# A minibinder on the loops of a sensory rhodopsin transducer

The surface that this binder covered on its target, a sensory rhodopsin transducer from Actinomycetes, consisted mostly of loops. Prolines and other nonpolar side chains lay beside charged residues and exposed backbone.

Target sequence: MSDTALGHRTWVFSGGNIPPRSTGPEPEMTSRDELCLANTGPVTTEVQVTVLFEDRDPVGPHRLSVPGQRVRHVRVNDLIDPYPVPLGVPYGLVVRSEEPVVAQLTRLDTRDGQLATAVAAGTPVLG

Starting binder, a helical protein of 84 residues: SLLLRIRAMAERTLPAIKEAVEKGEDRRTFEEFLNKLSPGDFNFIVENIGGVIKELLKLVETEEQKDALIAFVRAVQLQDYDNQ

In silico complex, binder last:
Amino acid sequence: MSDTALGHRTWVFSGGNIPPRSTGPEPEMTSRDELCLANTGPVTTEVQVTVLFEDRDPVGPHRLSVPGQRVRHVRVNDLIDPYPVPLGVPYGLVVRSEEPVVAQLTRLDTRDGQLATAVAAGTPVLG
Amino acid sequence: SLLLRIRAMAERTLPAIKEAVEKGEDRRTFEEFLNKLSPGDFNFIVENIGGVIKELLKLVETEEQKDALIAFVRAVQLQDYDNQ
């Protein structure tokens, strides 16, 4: 049903790390982590992303939106307001939205001429 | 104070950065600008990047300007990483 959003309002990713260097043409081969959000419901949802670290206080919330019946892929590298996510630093994400969504995190790592990719589904928080 | 130091850096360096963000310039433009800064001014930008972003966001009205600000931040991060 187009008026029922699928997924959850809270997702956690316990692992992230933006590779600091790249090989190959930009932007296609630029190393990156991407947060990918699917909004299957009919209305635009606001999303808040908080970044957690091993050795410093959390930063955020970083704010974005996902239109109804759309996906949005956002480079974690591009989340700069209120603070940029440092390169080469382990981090985690807490993703909260007004409507249920489905979330995944992808990585492209092209350091040293390699082409390494990873995809992780988020951990939904029930309730 | 941190705000006073950010204000002083803004008066000294920010006009060129502001103009480049308003024009929607790319990362190479910011790399060239950052490479010409004194080490002290560059390190101050790195140490206070959140405040610098907050000031530059006041200038952003278009998607091209937002992309330019992101490009500026990326140029700072890459240079800082290369400097270790």

All structures and outcomes here were computed, so experiments might show different effects on binding.

At the start, the binder's third and fourth helices lay against the target loop running from Ile80 to Leu87, and its second helix reached target Glu26. Each round modified the best design so far, and substitutions were carried forward only when the variant ranked higher.

## 1. Leu69Pro

Binder Leu69, in the fourth helix, rested against target Ile80. With proline there, the design ranked about the same. Pro69 only grazed Ile80, and binder Arg74 lost its salt bridge to target Asp78. Binder Lys66 also no longer lay near the like charge of target Arg72, which may have offset these losses and proline's usual strain on a helix.

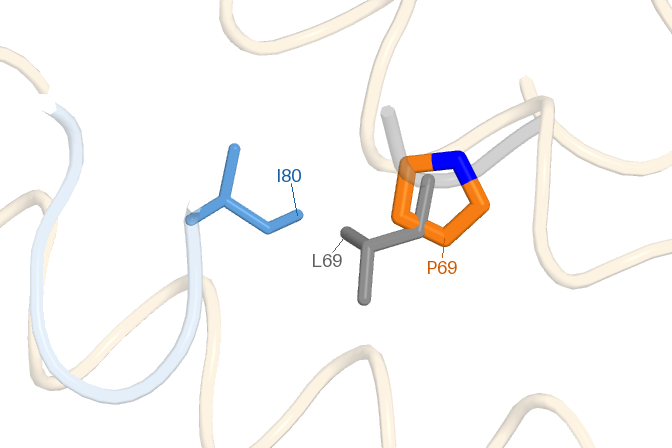
Leu69Pro beside target Ile80, with the old side chain in gray, the new one in orange and the target in blue. Here and below, any dashes link polar atoms that lie close in one sampled model; a bond that most other predictions lack is treated as absent in the text.

## 2. Leu78Ile

Farther along that helix, binder Leu78 lay against target Leu87. Exchanging it for isoleucine left the ranking essentially unchanged. The contact became faint, suggesting that a nonpolar residue here did not need an exact fit.

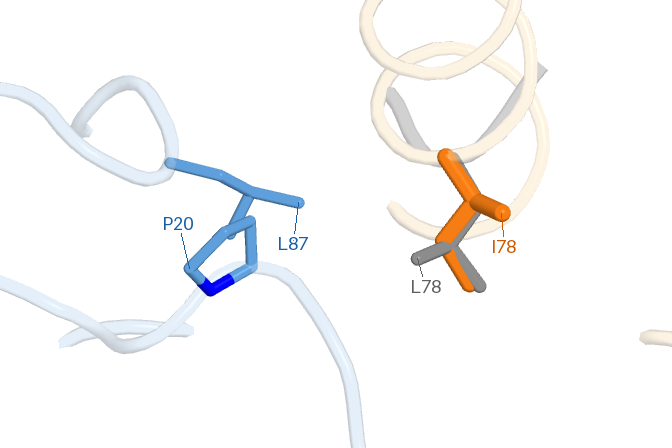
Leu78Ile with target Pro20 and Leu87.

## 3. Gly50Tyr and Ile70Ser

Binder Gly50, in the third helix, brushed target Pro82 and Tyr83, while Ile70, in the fourth, met target Asp78 and Ile80. The double substitution ranked far lower.

Tyr50 lay against target Tyr83 and Pro84, which binder Ile49 no longer reached, and Ser70 kept only the Asp78 contact. The ring may have displaced its neighbor while serine uncovered Ile80, but the two effects could not be separated.

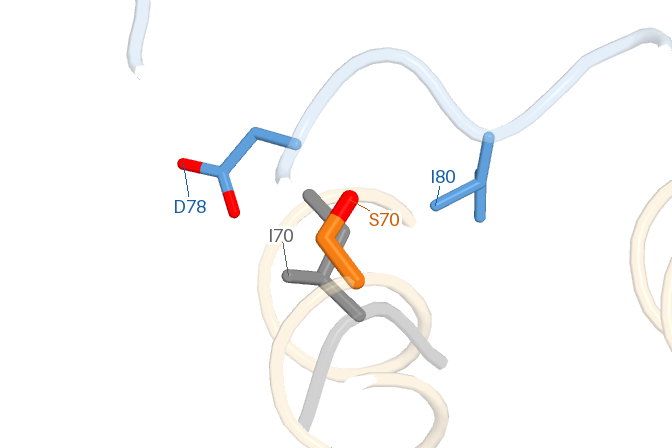
Ile70Ser with target Asp78 and Ile80.

## 4. Leu57Met

Binder Leu57, in the third helix, touched target Asp81. The methionine variant ranked roughly level with the best design so far. It kept the same contact, as might be expected of a flexible nonpolar side chain of similar size.

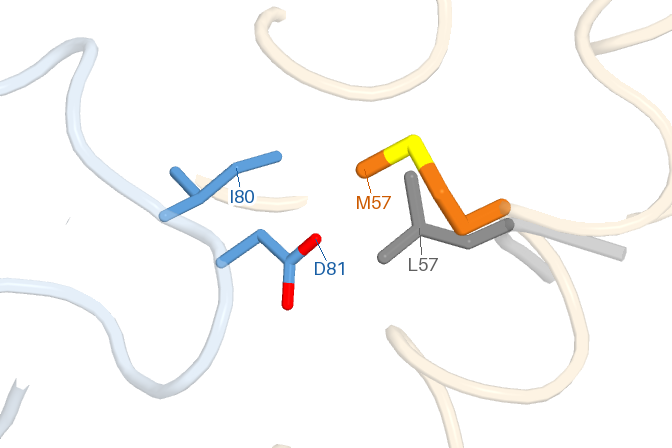
Leu57Met with target Ile80 and Asp81.

## 5. Glu61Lys and Arg74Tyr

Glu61, in a binder loop, had no lasting contact with the target. Arg74, in the fourth helix, lay against target Asn77, hydrogen-bonded to its backbone and formed a salt bridge with target Asp78. The variant ranked higher, and both substitutions were carried forward.

Lys61 also stayed off the target, while Tyr74 traded the arginine's contacts for packing against target Leu87. Covering that leucine may have been worth more than polar bonds that compete with water, although the charge reversal at position 61 could also have contributed.

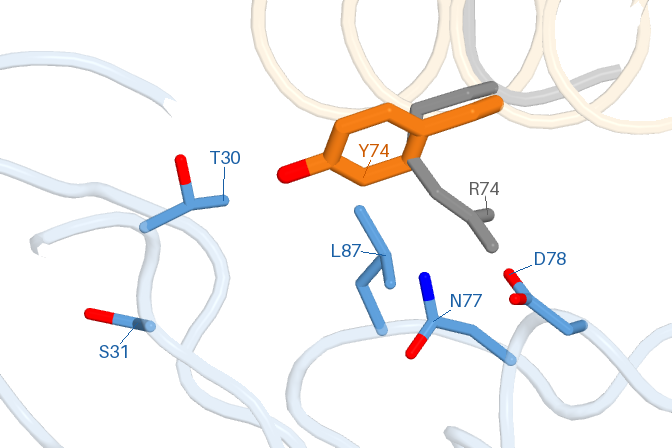
Arg74Tyr with target Asn77, Asp78 and Leu87.

## 6. Leu57Ile

Binder Leu57, still against target Asp81, was changed to isoleucine. No appreciable change in rank followed. The contact persisted, as it had with methionine, so the position seemed to accept medium-sized nonpolar residues of different shapes.

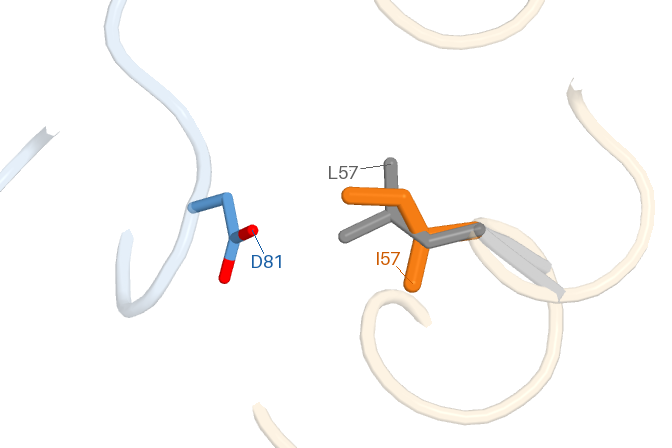
Leu57Ile with target Asp81.

## 7. Tyr74Leu

Leucine replaced binder Tyr74, which had covered target Leu87. This design ranked lower. Leu74 made only glancing contact with Leu87, implying that nonpolar character was not enough and that the ring's reach or breadth mattered.

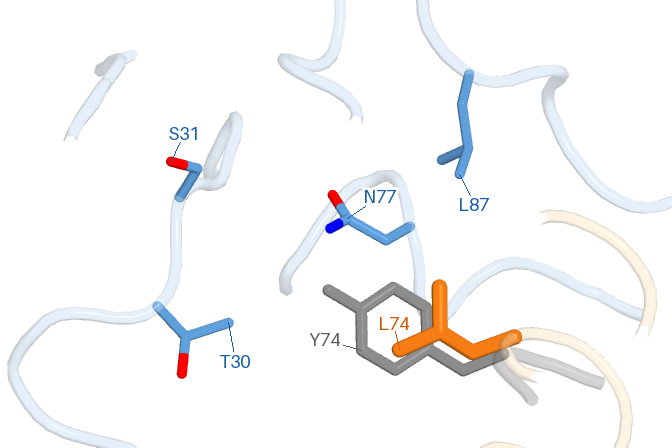
Tyr74Leu with target Thr30, Ser31, Asn77 and Leu87.

## 8. Leu78Asp

Binder Leu78, another partner of target Leu87, became aspartate. The result ranked far lower. The new carboxylate formed a salt bridge with target Arg21, but the Leu87 contact was gone. Since isoleucine had loosened that contact harmlessly, the cost probably came from placing a charge beside a nonpolar patch, perhaps compounded by aspartate's poor fit to helices.

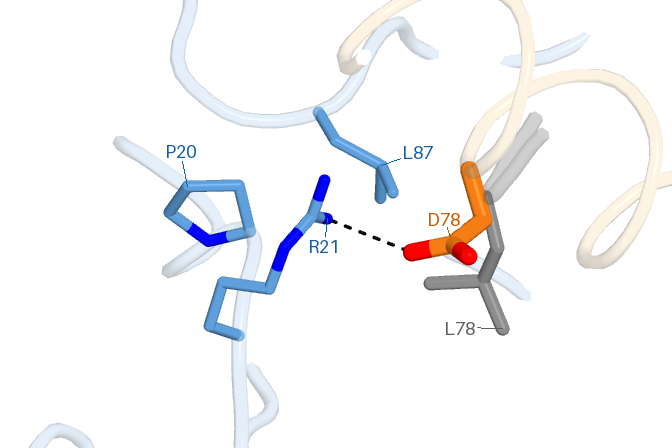
Leu78Asp with target Pro20, Arg21 and Leu87.

## 9. Arg27Tyr

From the second helix, binder Arg27 formed a salt bridge with target Glu26. Tyrosine in its place ranked lower. It found no stable partner on the target, so the charge pair was apparently lost without the compensating packing seen at position 74.

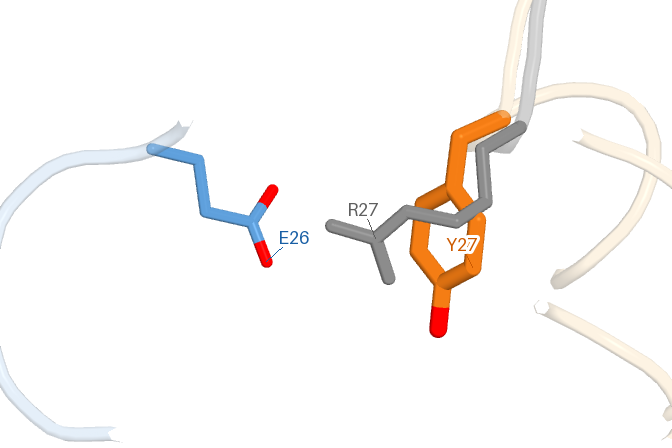
Arg27Tyr with target Glu26.

## 10. Ile53Arg

Binder Ile53, in the third helix, sat against target Ile80 and Pro84. With arginine, the design ranked lower.

Arg53 touched target Ile80 and Pro82, hydrogen-bonded to their backbones and formed a salt bridge with target Asp81, but it left Pro84. The added bonds probably failed to repay the lost nonpolar fit and the cost of stripping water from a charged group.

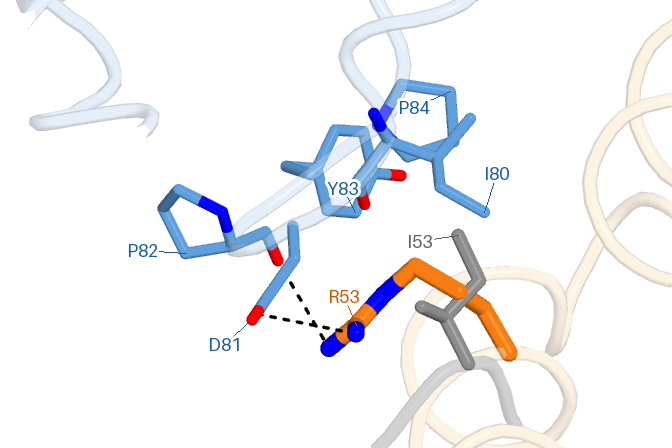
Ile53Arg with the target loop from Ile80 to Pro84.

## 11. Arg27Gly and Gly50His

This round altered binder Arg27, paired with target Glu26, and binder Gly50, lightly touching target Pro82 and Tyr83. The combination ranked lower. Gly27 made no steady contact, while His50 hydrogen-bonded to the Pro82 backbone and leaned on Tyr83. Given round 9, the missing salt bridge could have explained the decline, leaving the histidine's effect uncertain.

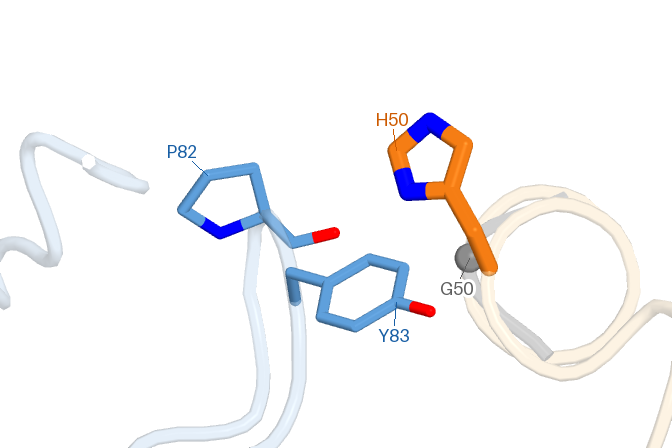
Gly50His with target Pro82 and Tyr83.

## 12. Ile49Ser

In the third helix, binder Ile49 lay across target Tyr83 and Pro84. Substituting serine gave a lower-ranking design. Both contacts remained, so they alone did not explain the result. A small polar side chain may simply have covered those rings less well.

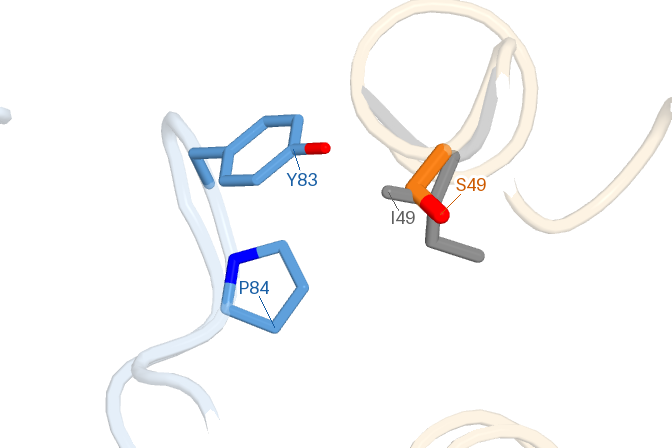
Ile49Ser with target Tyr83 and Pro84.

## 13. Tyr74Thr and Tyr81Gln

Two rings on the binder's fourth helix were replaced: Tyr74, against target Leu87, and Tyr81, against target Pro20 and Arg21. The variant ranked far lower.

Thr74 had no persistent contact, and Gln81 exchanged the ring's packing for a hydrogen bond to the Leu87 backbone. Round 7 suggested that losing Tyr74 was part of the cost, but the share due to Tyr81 remained unknown.

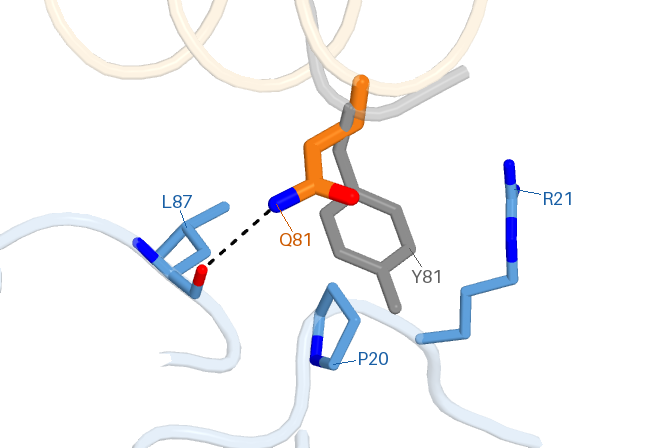
Tyr81Gln with target Pro20, Arg21 and Leu87.

## 14. Val73Trp

Binder Val73, in the fourth helix, nestled against target Ile80 and Pro84. Tryptophan here ranked far lower. It kept those partners and reached target Val85 and Pro86, but the binder shifted and its Ile49 lost target Tyr83 and Pro84. The indole was probably too large for the space and pushed neighboring surfaces apart.

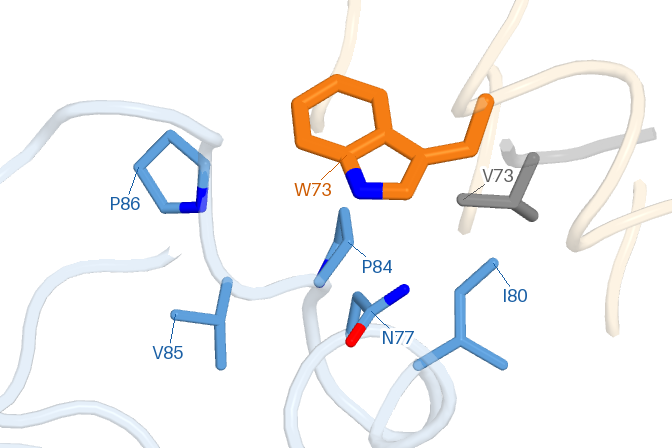
Val73Trp with target Ile80, Pro84, Val85 and Pro86.

## 15. Gly50His and Leu57Phe

Binder Gly50 skimmed target Pro82 and Tyr83, and binder Leu57 met target Asp81. Once both were enlarged, the design ranked lower.

His50 pressed against Pro82 and Tyr83 and hydrogen-bonded to the Pro82 backbone, while Phe57 added a contact with target Ile80. These gains did not explain the decline. Crowding was possible, but neither substitution was tested alone.

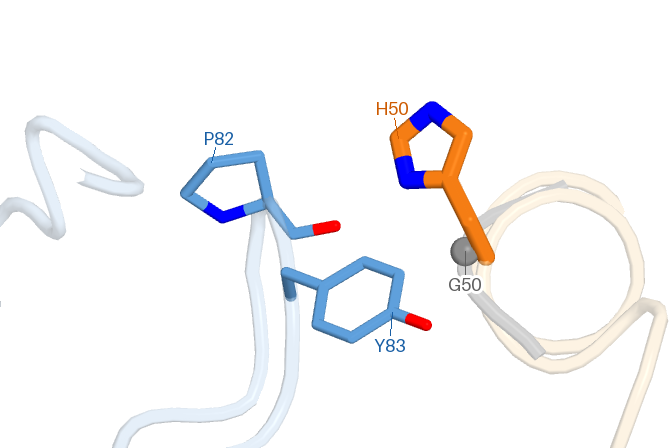
Gly50His beside target Pro82 and Tyr83.

## 16. Pro15Asn

Pro15, in the binder's first helix, had no steady contact with the target. The asparagine variant ranked higher and became the best design so far.

Asn15 likewise stayed off the target. Binder Lys66 no longer lay near target Arg72, but that had also happened in rounds 1, 3 and 14 without a gain. The contacts thus offered no clear cause, although replacing proline restores a backbone hydrogen-bond donor and may have steadied the helix.

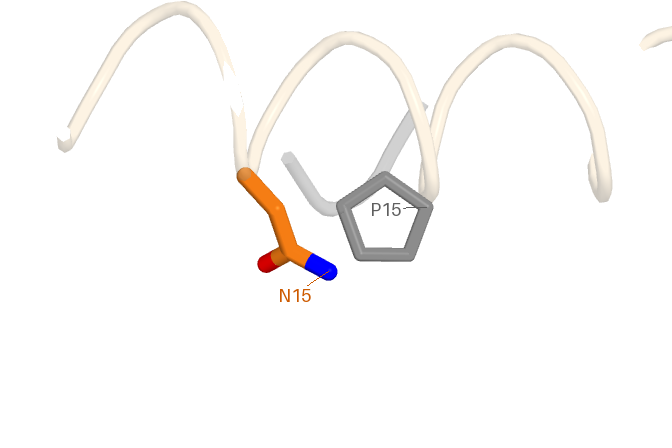
Pro15Asn, with the old binder overlaid on the new pose and no target residue near enough to draw.

## 17. Ile53Val

Binder Ile53, still against target Ile80 and Pro84, was shortened by one carbon to valine. The design ranked lower. Val53 retained Ile80 but lost Pro84, suggesting that isoleucine's length was needed to span both.

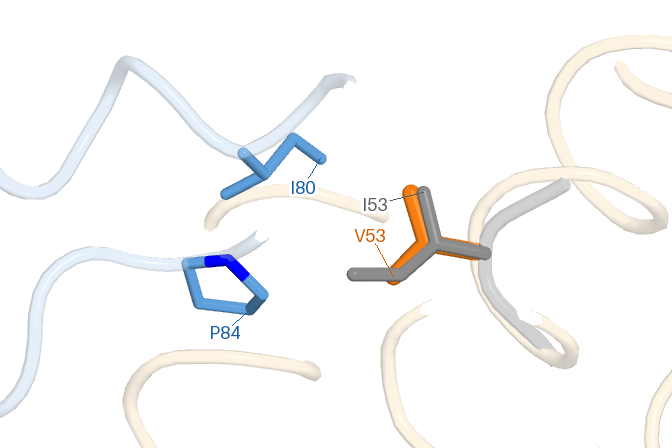
Ile53Val with target Ile80 and Pro84.

## 18. Ile53Ala

The same binder isoleucine, bridging target Ile80 and Pro84, was changed to alanine. This variant also ranked lower. Ala53 held neither contact. Arginine, valine and alanine had all given up Pro84, which supported the idea that covering it mattered.

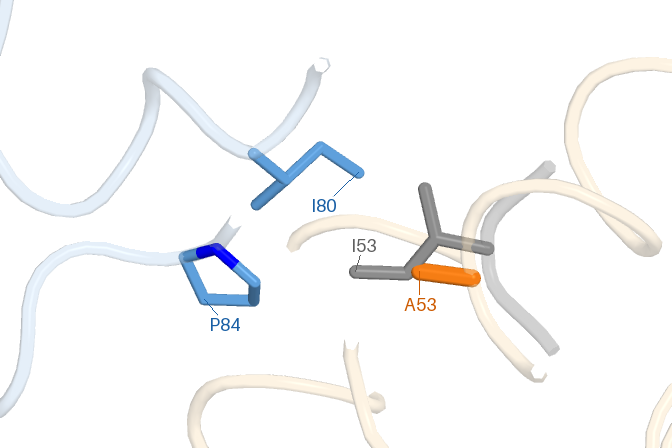
Ile53Ala with target Ile80 and Pro84.

## The resulting design

The best design overall came from round 16. It carried Pro15Asn, Glu61Lys and Arg74Tyr, ranked far higher than the start and had a confidently predicted interface.

Final sequence: SLLLRIRAMAERTLNAIKEAVEKGEDRRTFEEFLNKLSPGDFNFIVENIGGVIKELLKLVKTEEQKDALIAFVYAVQLQDYDNQ

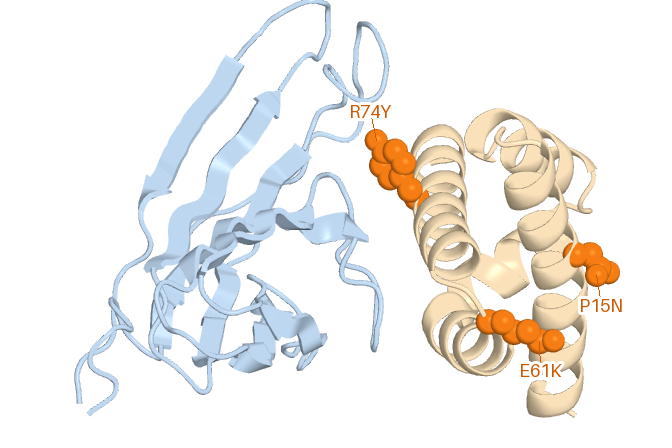
The final complex, with the target in pale blue, the binder in pale orange and the side chains that differ from the start as orange spheres.

## What this target wants from a binder

The predictions favored closely fitted nonpolar side chains over target Ile80, Tyr83 and Pro84. Binder Ile49, Ile53 and Val73 each outranked the replacements tried, and Leu69 and Ile70 completed that patch. Binder position 57 accepted leucine, methionine or isoleucine.

Around target Leu87, the predictions favored an aromatic ring at binder position 74 and a nonpolar residue at 78. At the edge, they preferred a positively charged Arg27 opposite target Glu26. Binder Gln77 hydrogen-bonded to the backbone of target Val85, binder Tyr81 covered target Pro20 and Arg21, and binder Asp82 paired with that arginine, though none of these was varied alone. Away from the interface, asparagine was favored over proline in the first helix.

The changes to avoid, by these predictions, were charge at binder positions 53 and 78, a shorter side chain at 53, a small polar one at 49 and great bulk at 73. Enlarging Gly50 was also suspect, but was tried only alongside other substitutions. New hydrogen bonds and salt bridges did not improve predicted binding when they came at the expense of nonpolar packing.